# Nanobody mutations against an RpiR family transcriptional regulator

The target is an RpiR family transcriptional regulator from *Ligilactobacillus saerimneri*, possibly a single domain of it.

Target sequence: MNDQNIINVIYSKLAGMRPTDQKIAQVLLEDPTRAVDFTISQLARLATVSDASVTRFCKSLALTGFHQLKIELAKAANDQTNYYQQVNADNIQKSIG

Starting nanobody, numbered sequentially along the chain: QVQLVESGGGLVQAGGSLRLSCAASGITISNSKMAWYRQDPGKQRALVARILGKIAINYDDSVKGRFTISRDNAKNTVHLQMNSLKPEDTAVYYCNAIRIDNLPEYWGQGTQVTVSS

Structure prediction before any mutation:
Amino acid sequence: MNDQNIINVIYSKLAGMRPTDQKIAQVLLEDPTRAVDFTISQLARLATVSDASVTRFCKSLALTGFHQLKIELAKAANDQTNYYQQVNADNIQKSIG
Amino acid sequence: QVQLVESGGGLVQAGGSLRLSCAASGITISNSKMAWYRQDPGKQRALVARILGKIAINYDDSVKGRFTISRDNAKNTVHLQMNSLKPEDTAVYYCNAIRIDNLPEYWGQGTQVTVSS
């Protein structure tokens, strides 16, 4: 069964993402509950990418844009079976190089 | 008041190592995106390495495998371990911080790194 949680989707795709998308994904995976409250510019600055790159990242996940990403993050943050709590930072760094 | 004070720069022969330190006061580095930038004369500052937490750690391609960014939260200090140095690494290196909660940005005064052949 496919994971429908946006955090799990981001994690599963991470190794195959473009470098700019990986930078965004890493910020989100660091603390998804904190990311619910970001503006697009705040996420872009923390990820060291442009606002346009954040929009492209969202569309690459089949989302309409950043607003929908925030909705999906909020849903995932309220899911007590958070996959990201089991994430190993060393494994993430190895997968993206 | 926030201060970022870099140290550890200097003159080193190619193939050598340096460890840069950035001591922060007035800001808690564990709640900040910390970064090292370099600046060549007449150019804009370019990102060398950044660290936000355990996951969001990134390097410029030219330094991957040679440089390591780390932080010591107890001493409120960020480091850049620079190994296998090349003449091309010669630049002024700046510590940078962005506080996560409202994103004010801070810069150190810079430290010179010079790598001779």

All structures and binding effects here are computed, so however reasonable they look, none is a measurement.

## Round 1

The nanobody receives Ile55→Arg in CDR2 and Ile98→Glu in CDR3. Ile55 rests against target Gln26, Leu29, Glu30 and Ile92, with backbone hydrogen bonds to Gln26, Glu30 and Gln93, while Ile98 grazes target Arg45 and Leu46. The variant is predicted to bind much more weakly than the starting design, which remains the running best. No reliable complex emerges. Placing a charge beside the target's nonpolar Leu29 and Ile92 may be costly.

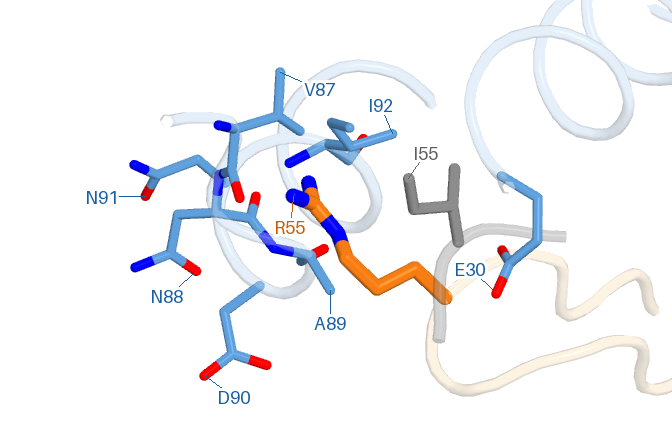
Ile55→Arg, overlaid on the earlier pose near target Glu30, Ala89 and Ile92, with the old side chain gray, the new one orange and the target blue. Here and below, any dashes link polar atoms that lie close in one sampled model; the discussion ignores those that don't recur across predictions.

## Round 2

Ile98→Leu and Leu103→Val both alter CDR3. Ile98 skims target Arg45 and Leu46; Leu103 contacts target Gln42 and Leu46, and its backbone hydrogen-bonds to Arg45. Predicted binding is essentially unchanged, and neither mutation is kept. Leu98 sits more firmly against Arg45 and Leu46, while Val103 trades Leu46 for Arg45 and retains the backbone bond. These conservative swaps appear only to redistribute contact.

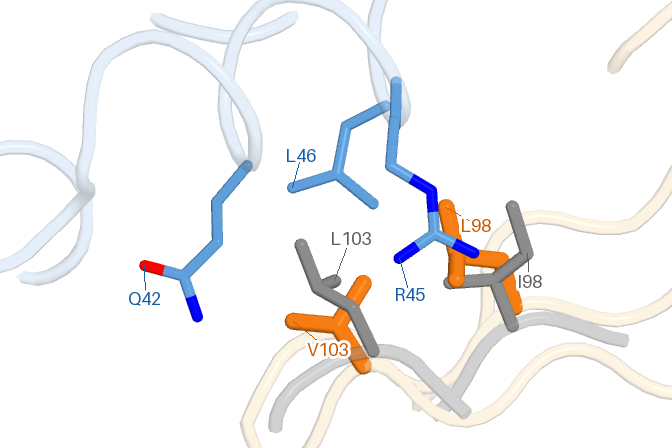
Leu103→Val and Ile98→Leu beside target Gln42, Arg45 and Leu46.

## Round 3

Ile57→Tyr replaces a CDR2 residue in light contact with target Gln26 and Gln93, and Asp101→Pro replaces a CDR3 residue with no consistent partner. Predicted binding is far weaker, and the pair is dropped. The variant cannot be placed with confidence. Tyrosine's bulk or proline's backbone restriction could distort a binding loop.

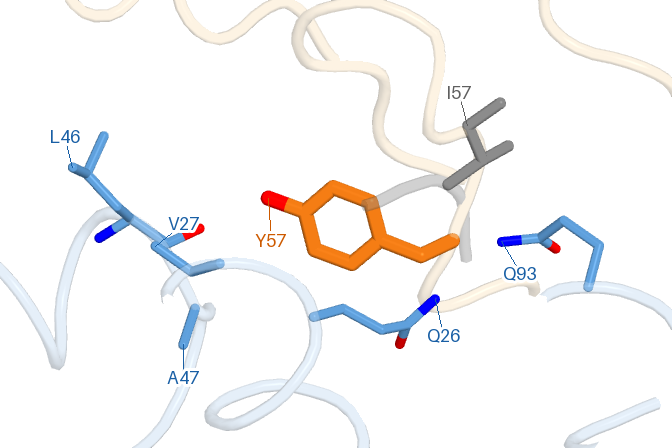
Ile57→Tyr, overlaid on the earlier pose near target Gln26, Val27 and Gln93.

## Round 4

Lys33→Leu in CDR1 accompanies Arg99→Gly in CDR3. Lys33 lies against target Leu46 and hydrogen-bonds to Thr48, whereas Arg99 has no lasting target contact. This variant is predicted to bind much more weakly and is discarded. Its binding position is uncertain. Leucine cannot supply lysine's side-chain hydrogen bond, and glycine may loosen CDR3.

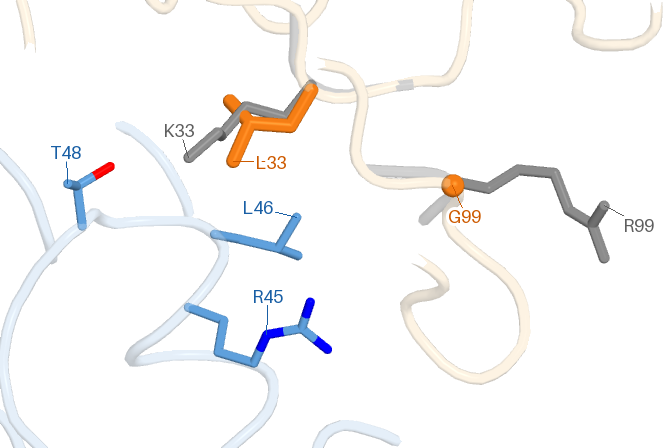
Lys33→Leu and Arg99→Gly, overlaid on the earlier pose near target Arg45, Leu46 and Thr48.

## Round 5

The mutations are Ile55→Met, Ile57→Leu and Ile98→Met. Ile55 occupies the patch around target Leu29 and Ile92, while Ile57 brushes target Gln26 and Gln93 and Ile98 brushes Arg45 and Leu46. The prediction is for much weaker binding, so the starting design stands. No dependable pose is found. All three replacements are nonpolar, suggesting that side-chain shape matters at one or more of these sites.

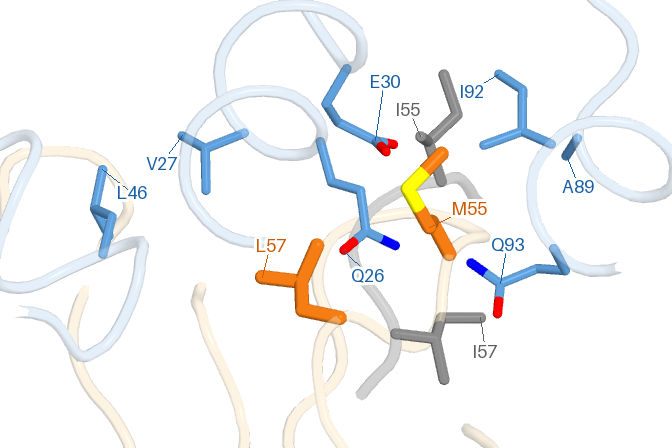
Ile55→Met and Ile57→Leu, overlaid on the earlier pose near target Gln26, Glu30 and Ile92.

## Round 6

Leu103→Val is now paired with Pro104→Asp. Leu103 touches target Gln42 and Leu46 and bonds to Arg45 through its backbone; Pro104 makes no regular contact. The variant is predicted to bind more tightly and becomes the running best. Val103 preserves those interactions, Asp104 stays clear of the target, and the nanobody's Asp101 gains a backbone hydrogen bond to target Gln42. Since Val103 brought no net gain alongside Leu98, replacing the proline may help CDR3 settle, though neither mutation is tested alone.

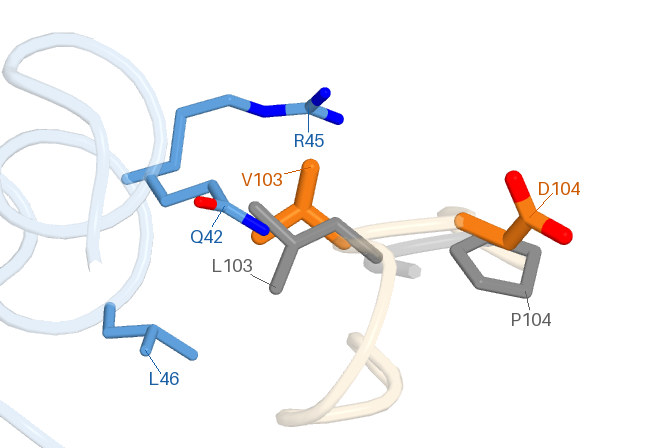
Leu103→Val and Pro104→Asp with target Gln42, Arg45 and Leu46.

## Round 7

Asn58→Gly in CDR2 joins Asn102→Tyr and Val103→Arg in CDR3. Asn58 contacts target Lys23 and hydrogen-bonds to Gln26, Asn102 grazes target Gln42, and Val103 engages Gln42, Arg45 and Leu46. The variant is predicted to bind more weakly and is not kept. Gly58 and Tyr102 have no consistent partners, and Arg103 retains only Gln42. The nanobody's Arg50 trades its hydrogen bond with the target's Leu46 backbone for one with Gln26. Lost packing and repulsion between Arg103 and target Arg45 may both contribute.

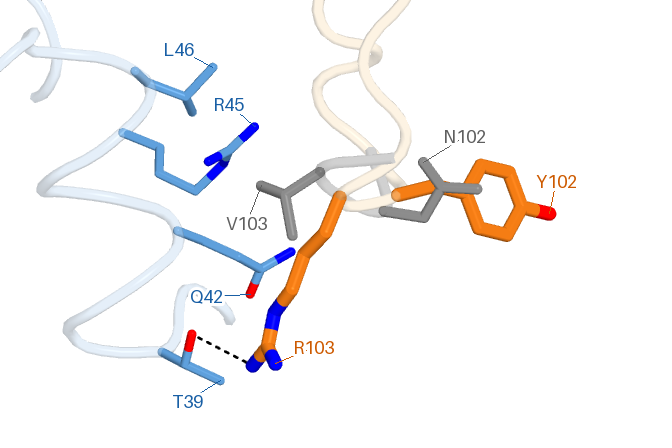
Val103→Arg and Asn102→Tyr near target Gln42, Arg45 and Leu46.

## Round 8

Lys54→Pro in CDR2 is combined with Asp101→Gln in CDR3. Both original residues make backbone hydrogen bonds, Lys54 to target Glu30 and Asp101 to target Gln42. Tighter binding is predicted, and both mutations enter the running best. Pro54, which has no backbone NH, gives up the Glu30 bond and meets target Ala89, while Gln101 keeps the Gln42 bond. Proline may steady CDR2 in a useful shape, although removing the charge at 101 could also matter.

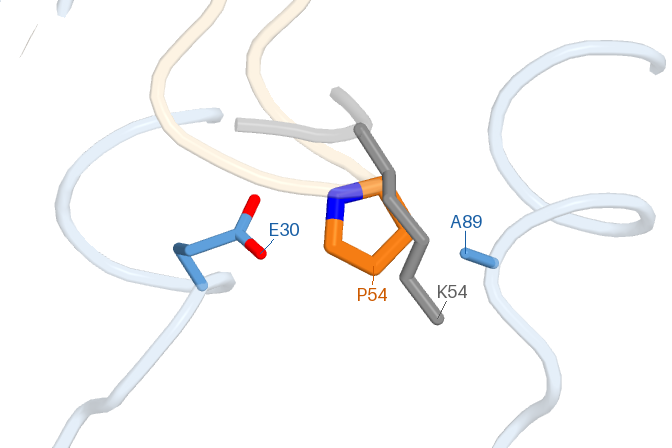
Lys54→Pro beside target Glu30 and Ala89.

## Round 9

This round tests Pro54→Glu, Val103→Leu and Glu105→Asn. Pro54 touches target Ala89, Val103 engages target Gln42 and Arg45, and Glu105 in CDR3 forms a salt bridge with Arg45. The variant is predicted to bind far more weakly, leaving the running best unchanged. Glu54 keeps Ala89 and bonds to Glu30 through its backbone. Leu103 contacts Gln42, Arg45 and Leu46 without its backbone bond, and Asn105 only skims Arg45. The nanobody's Leu52 and Asn58 lose contact with target Glu30 and Lys23, respectively. The weakened hold on Arg45 is a likely cause, perhaps compounded by placing one glutamate beside another.

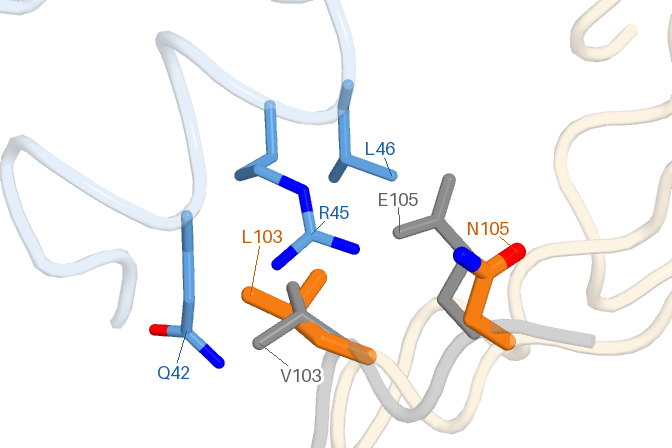
Val103→Leu and Glu105→Asn with target Gln42, Arg45 and Leu46.

## Round 10

Arg50→Trp and Ile55→Tyr introduce aromatic rings into CDR2. Arg50 touches target Ala47 and hydrogen-bonds to the Leu46 backbone; Ile55 nestles among target Gln26, Leu29, Glu30, Ala89 and Ile92. Binding is predicted to stay about the same, and the pair is not adopted. Trp50 lies against Lys23 and Ala47. Tyr55 keeps backbone bonds to Gln26 and Glu30, but loses the Gln93 bond and packs only against Glu30. Elsewhere in the nanobody, Pro54 leaves target Ala89, Lys33 bonds to the Leu46 backbone and Val103 adds packing against Arg45. These gains may offset the losses around position 55.

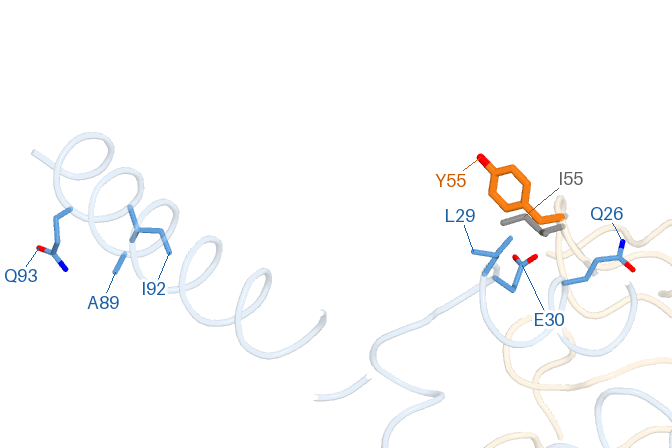
Ile55→Tyr among target Gln26, Leu29, Glu30 and Ile92.

## Round 11

Ile55→Asn and Glu105→Ser replace the residue beside target Leu29 and Ile92 and the salt-bridge partner of target Arg45. Predicted binding weakens sharply, and both are set aside. The complex has no trustworthy pose. Small, neutral, polar side chains probably replace neither the nonpolar packing nor the charge pair.

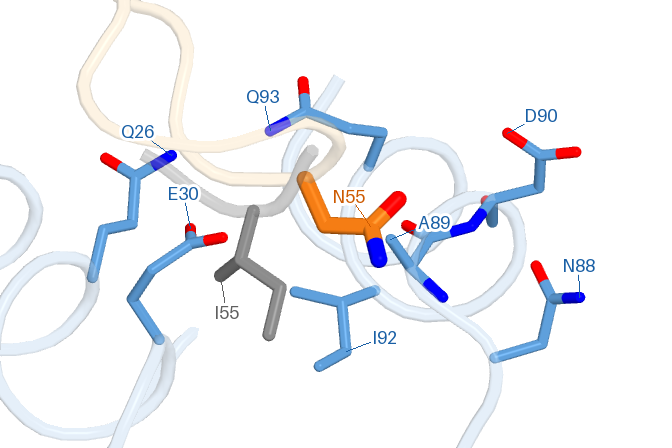
Ile55→Asn, overlaid on the earlier pose near target Gln26, Glu30 and Ile92.

## Round 12

Lys33→Ile is combined with Leu52→Val and Gly53→Tyr in CDR2. Lys33 engages target Leu46 and Thr48, Leu52 rests against target Val27 and Glu30, and Gly53 lightly touches Glu30. The combination is predicted to bind much more weakly and is rejected. Its placement is unresolved. Isoleucine cannot make the Thr48 hydrogen bond, valine has less reach, and tyrosine may crowd the loop.

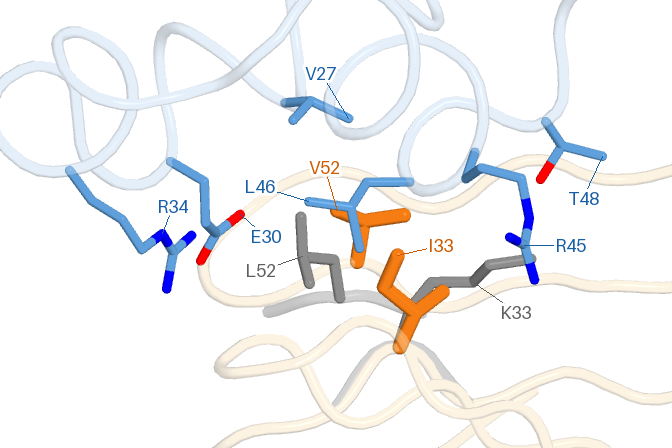
Lys33→Ile and Leu52→Val, overlaid on the earlier pose near target Val27, Glu30, Leu46 and Thr48.

## Round 13

Leu52→Thr changes the residue against target Val27 and Glu30, and Val103→Ile changes the one engaging target Gln42 and Arg45. Much weaker binding is predicted, so the running best holds. No convincing complex forms. Threonine, like valine, is shorter than leucine and may cover Val27 poorly, though Ile103 could share responsibility.

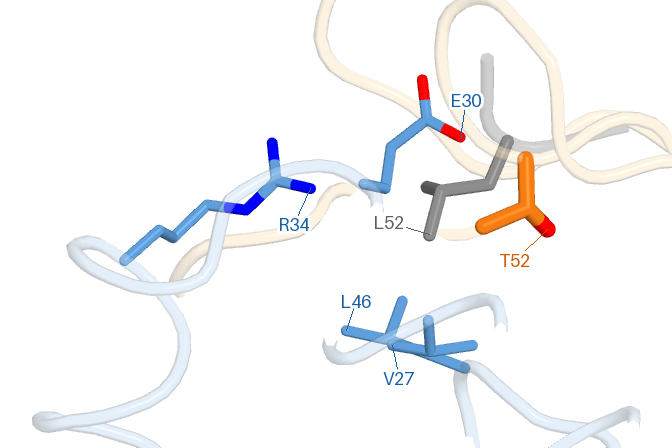
Leu52→Thr, overlaid on the earlier pose near target Val27, Glu30 and Leu46.

## Round 14

Ile55→Phe is tested with Ile98→Gln. Ile55 fills the patch around target Leu29, Ala89 and Ile92, and Ile98 sits at the edge of target Arg45 and Leu46. The variant is predicted to bind far more weakly and goes no further. Its pose is unreliable. A ring may fit this patch poorly, but Tyr55 was tolerated alongside Trp50, so the polar Gln98 may also contribute.

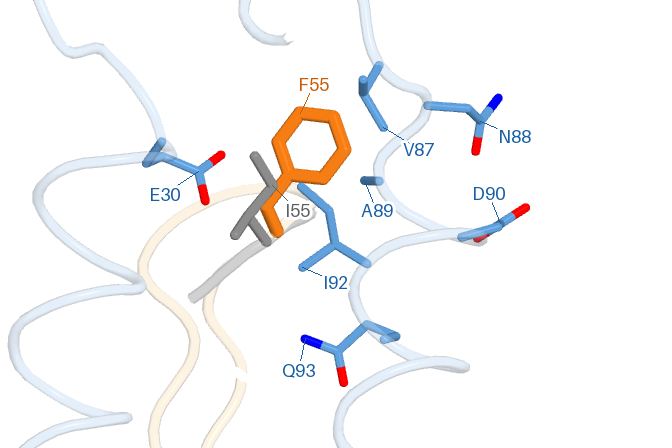
Ile55→Phe, overlaid on the earlier pose near target Glu30, Ala89 and Ile92.

## Round 15

The mutations are Arg50→His, Asn58→Ala and Asn102→Ala. Arg50 engages target Leu46 and Ala47, Asn58 touches target Lys23 and hydrogen-bonds to Gln26, and Asn102 brushes target Gln42. This variant is predicted to bind more tightly and takes over as the running best. His50 lies against Lys23 and Ala47 and hydrogen-bonds to target Thr48. Ala58 keeps the Lys23 contact without the Gln26 bond, Ala102 has no regular partner, and the nanobody's Val103 adds packing against target Arg45. A compact, largely neutral histidine may suit the space beside Lys23 better than arginine, but its effect is not isolated.

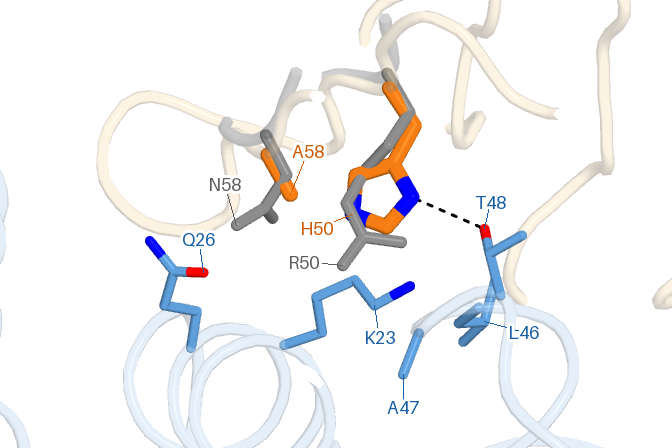
Arg50→His and Asn58→Ala near target Lys23, Gln26, Ala47 and Thr48.

## Round 16

His50→Arg, Pro54→Lys and Val103→Leu restore starting residues. His50 engages target Lys23, Ala47 and Thr48, Pro54 now touches target Glu30, and Val103 holds target Gln42 and Arg45. The reversions are predicted to bind much more weakly and are not retained. Arg50 bonds to the Lys23 and Ala47 backbones instead of Thr48, Lys54 regains its backbone bond to Glu30, and Leu103 loses packing against Arg45. The nanobody's Lys33 loses a bond to the target's Arg45 backbone, and its Ile100 leaves target Phe38. The smaller residues apparently allow a closer overall fit.

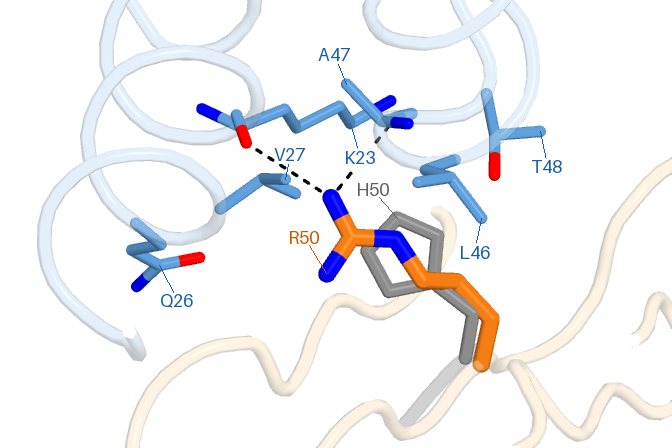
His50→Arg near target Lys23, Ala47 and Thr48.

## Round 17

Lys33→Gln accompanies Ala56→Ser in CDR2. Lys33 touches target Leu46 and hydrogen-bonds to Thr48 and the Arg45 backbone; Ala56 contacts target Gln26 and Val27, with a backbone bond to Glu30. Predicted binding falls steeply, and neither mutation is carried forward. Gln33 keeps the Thr48 bond, but switches from the Arg45 backbone to that of Leu46 and loses its packing. Ser56 loses Val27, and the nanobody's Leu52 loses target Glu30. Glutamine's shorter reach and a hydroxyl beside nonpolar Val27 are both plausible causes.

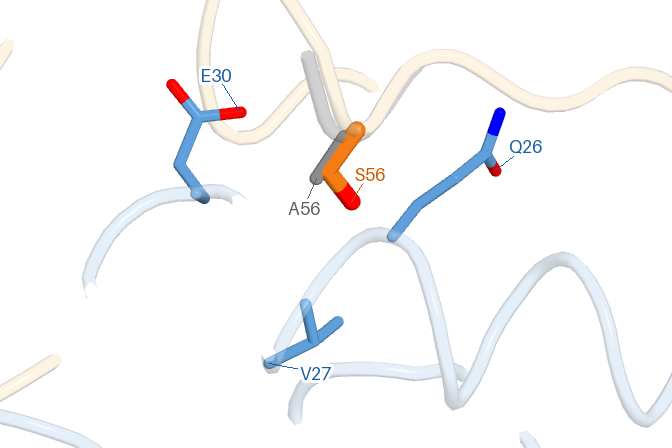
Ala56→Ser beside target Gln26, Val27 and Glu30.

## Round 18

Pro54→Arg and Ile55→Arg replace a proline against target Glu30 and the isoleucine among target Gln26, Leu29, Glu30, Ala89 and Ile92. The variant is predicted to bind far more weakly and is dropped. Both arginines make backbone bonds to Glu30, and Arg55 hydrogen-bonds to target Tyr11. However, the packing at 55 and its bonds to Gln26 and Gln93 vanish, as does the bond from the nanobody's Ala56 to Glu30. Neither arginine forms a salt bridge, so the added charge seems to offer little in return.

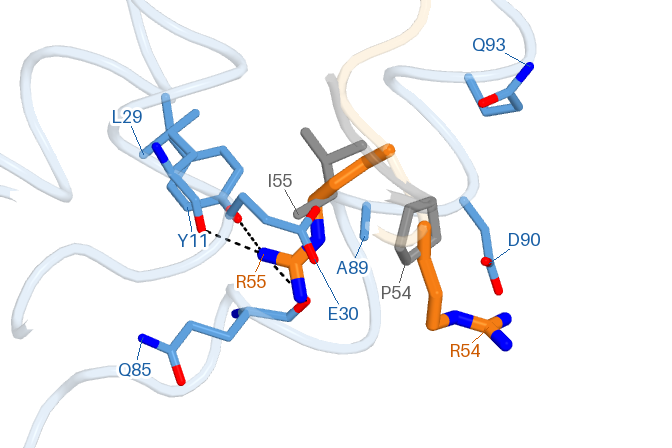
Ile55→Arg and Pro54→Arg near target Tyr11, Leu29, Glu30 and Ala89.

## The best design and what the target favors

The best design comes from round 15 and carries Arg50→His, Lys54→Pro, Asn58→Ala, Asp101→Gln, Asn102→Ala, Leu103→Val and Pro104→Asp. It is predicted to bind much more tightly than the starting nanobody, with a confidently modelled interface.

Final sequence: QVQLVESGGGLVQAGGSLRLSCAASGITISNSKMAWYRQDPGKQRALVAHILGPIAIAYDDSVKGRFTISRDNAKNTVHLQMNSLKPEDTAVYYCNAIRIQAVDEYWGQGTQVTVSS

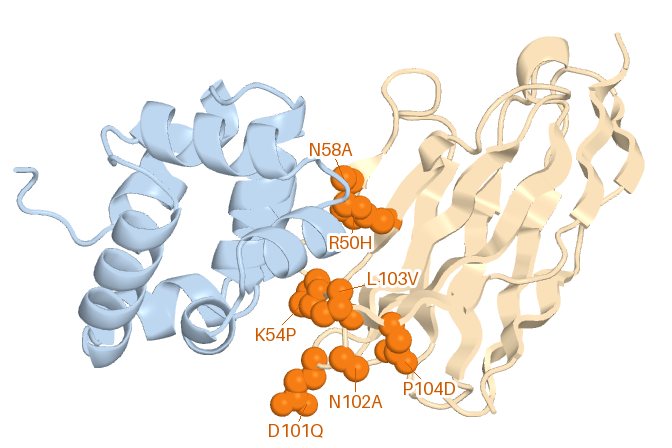
The whole final complex, with the target pale blue, the nanobody pale orange and side chains that differ from the start as orange spheres.

The predictions favor a compact, largely nonpolar CDR2. Its Leu52 and Ala56 cover target Val27, Ile55 meets target Leu29, Ala89 and Ile92, and the backbone from 55 to 57 hydrogen-bonds to target Gln26, Glu30 and Gln93. Proline suits position 54, while His50 and Ala58 fit beside target Lys23.

Around target Arg45 to Thr48, the favored nanobody residues are a long hydrogen-bond donor at 33 (Lys), a small nonpolar residue at 103 (Val) and an acid at 105 (Glu) to pair with Arg45. The nanobody's Leu47 and Ile98 add nonpolar contact there, and Ile100 reaches target Arg34, Phe38 and Leu46.

Because every round combines mutations, these preferences remain inferences. The predictions argue against arginine or asparagine at 55, shortening Leu52, replacing Lys33, placing a positive charge at 103 and neutralizing Glu105.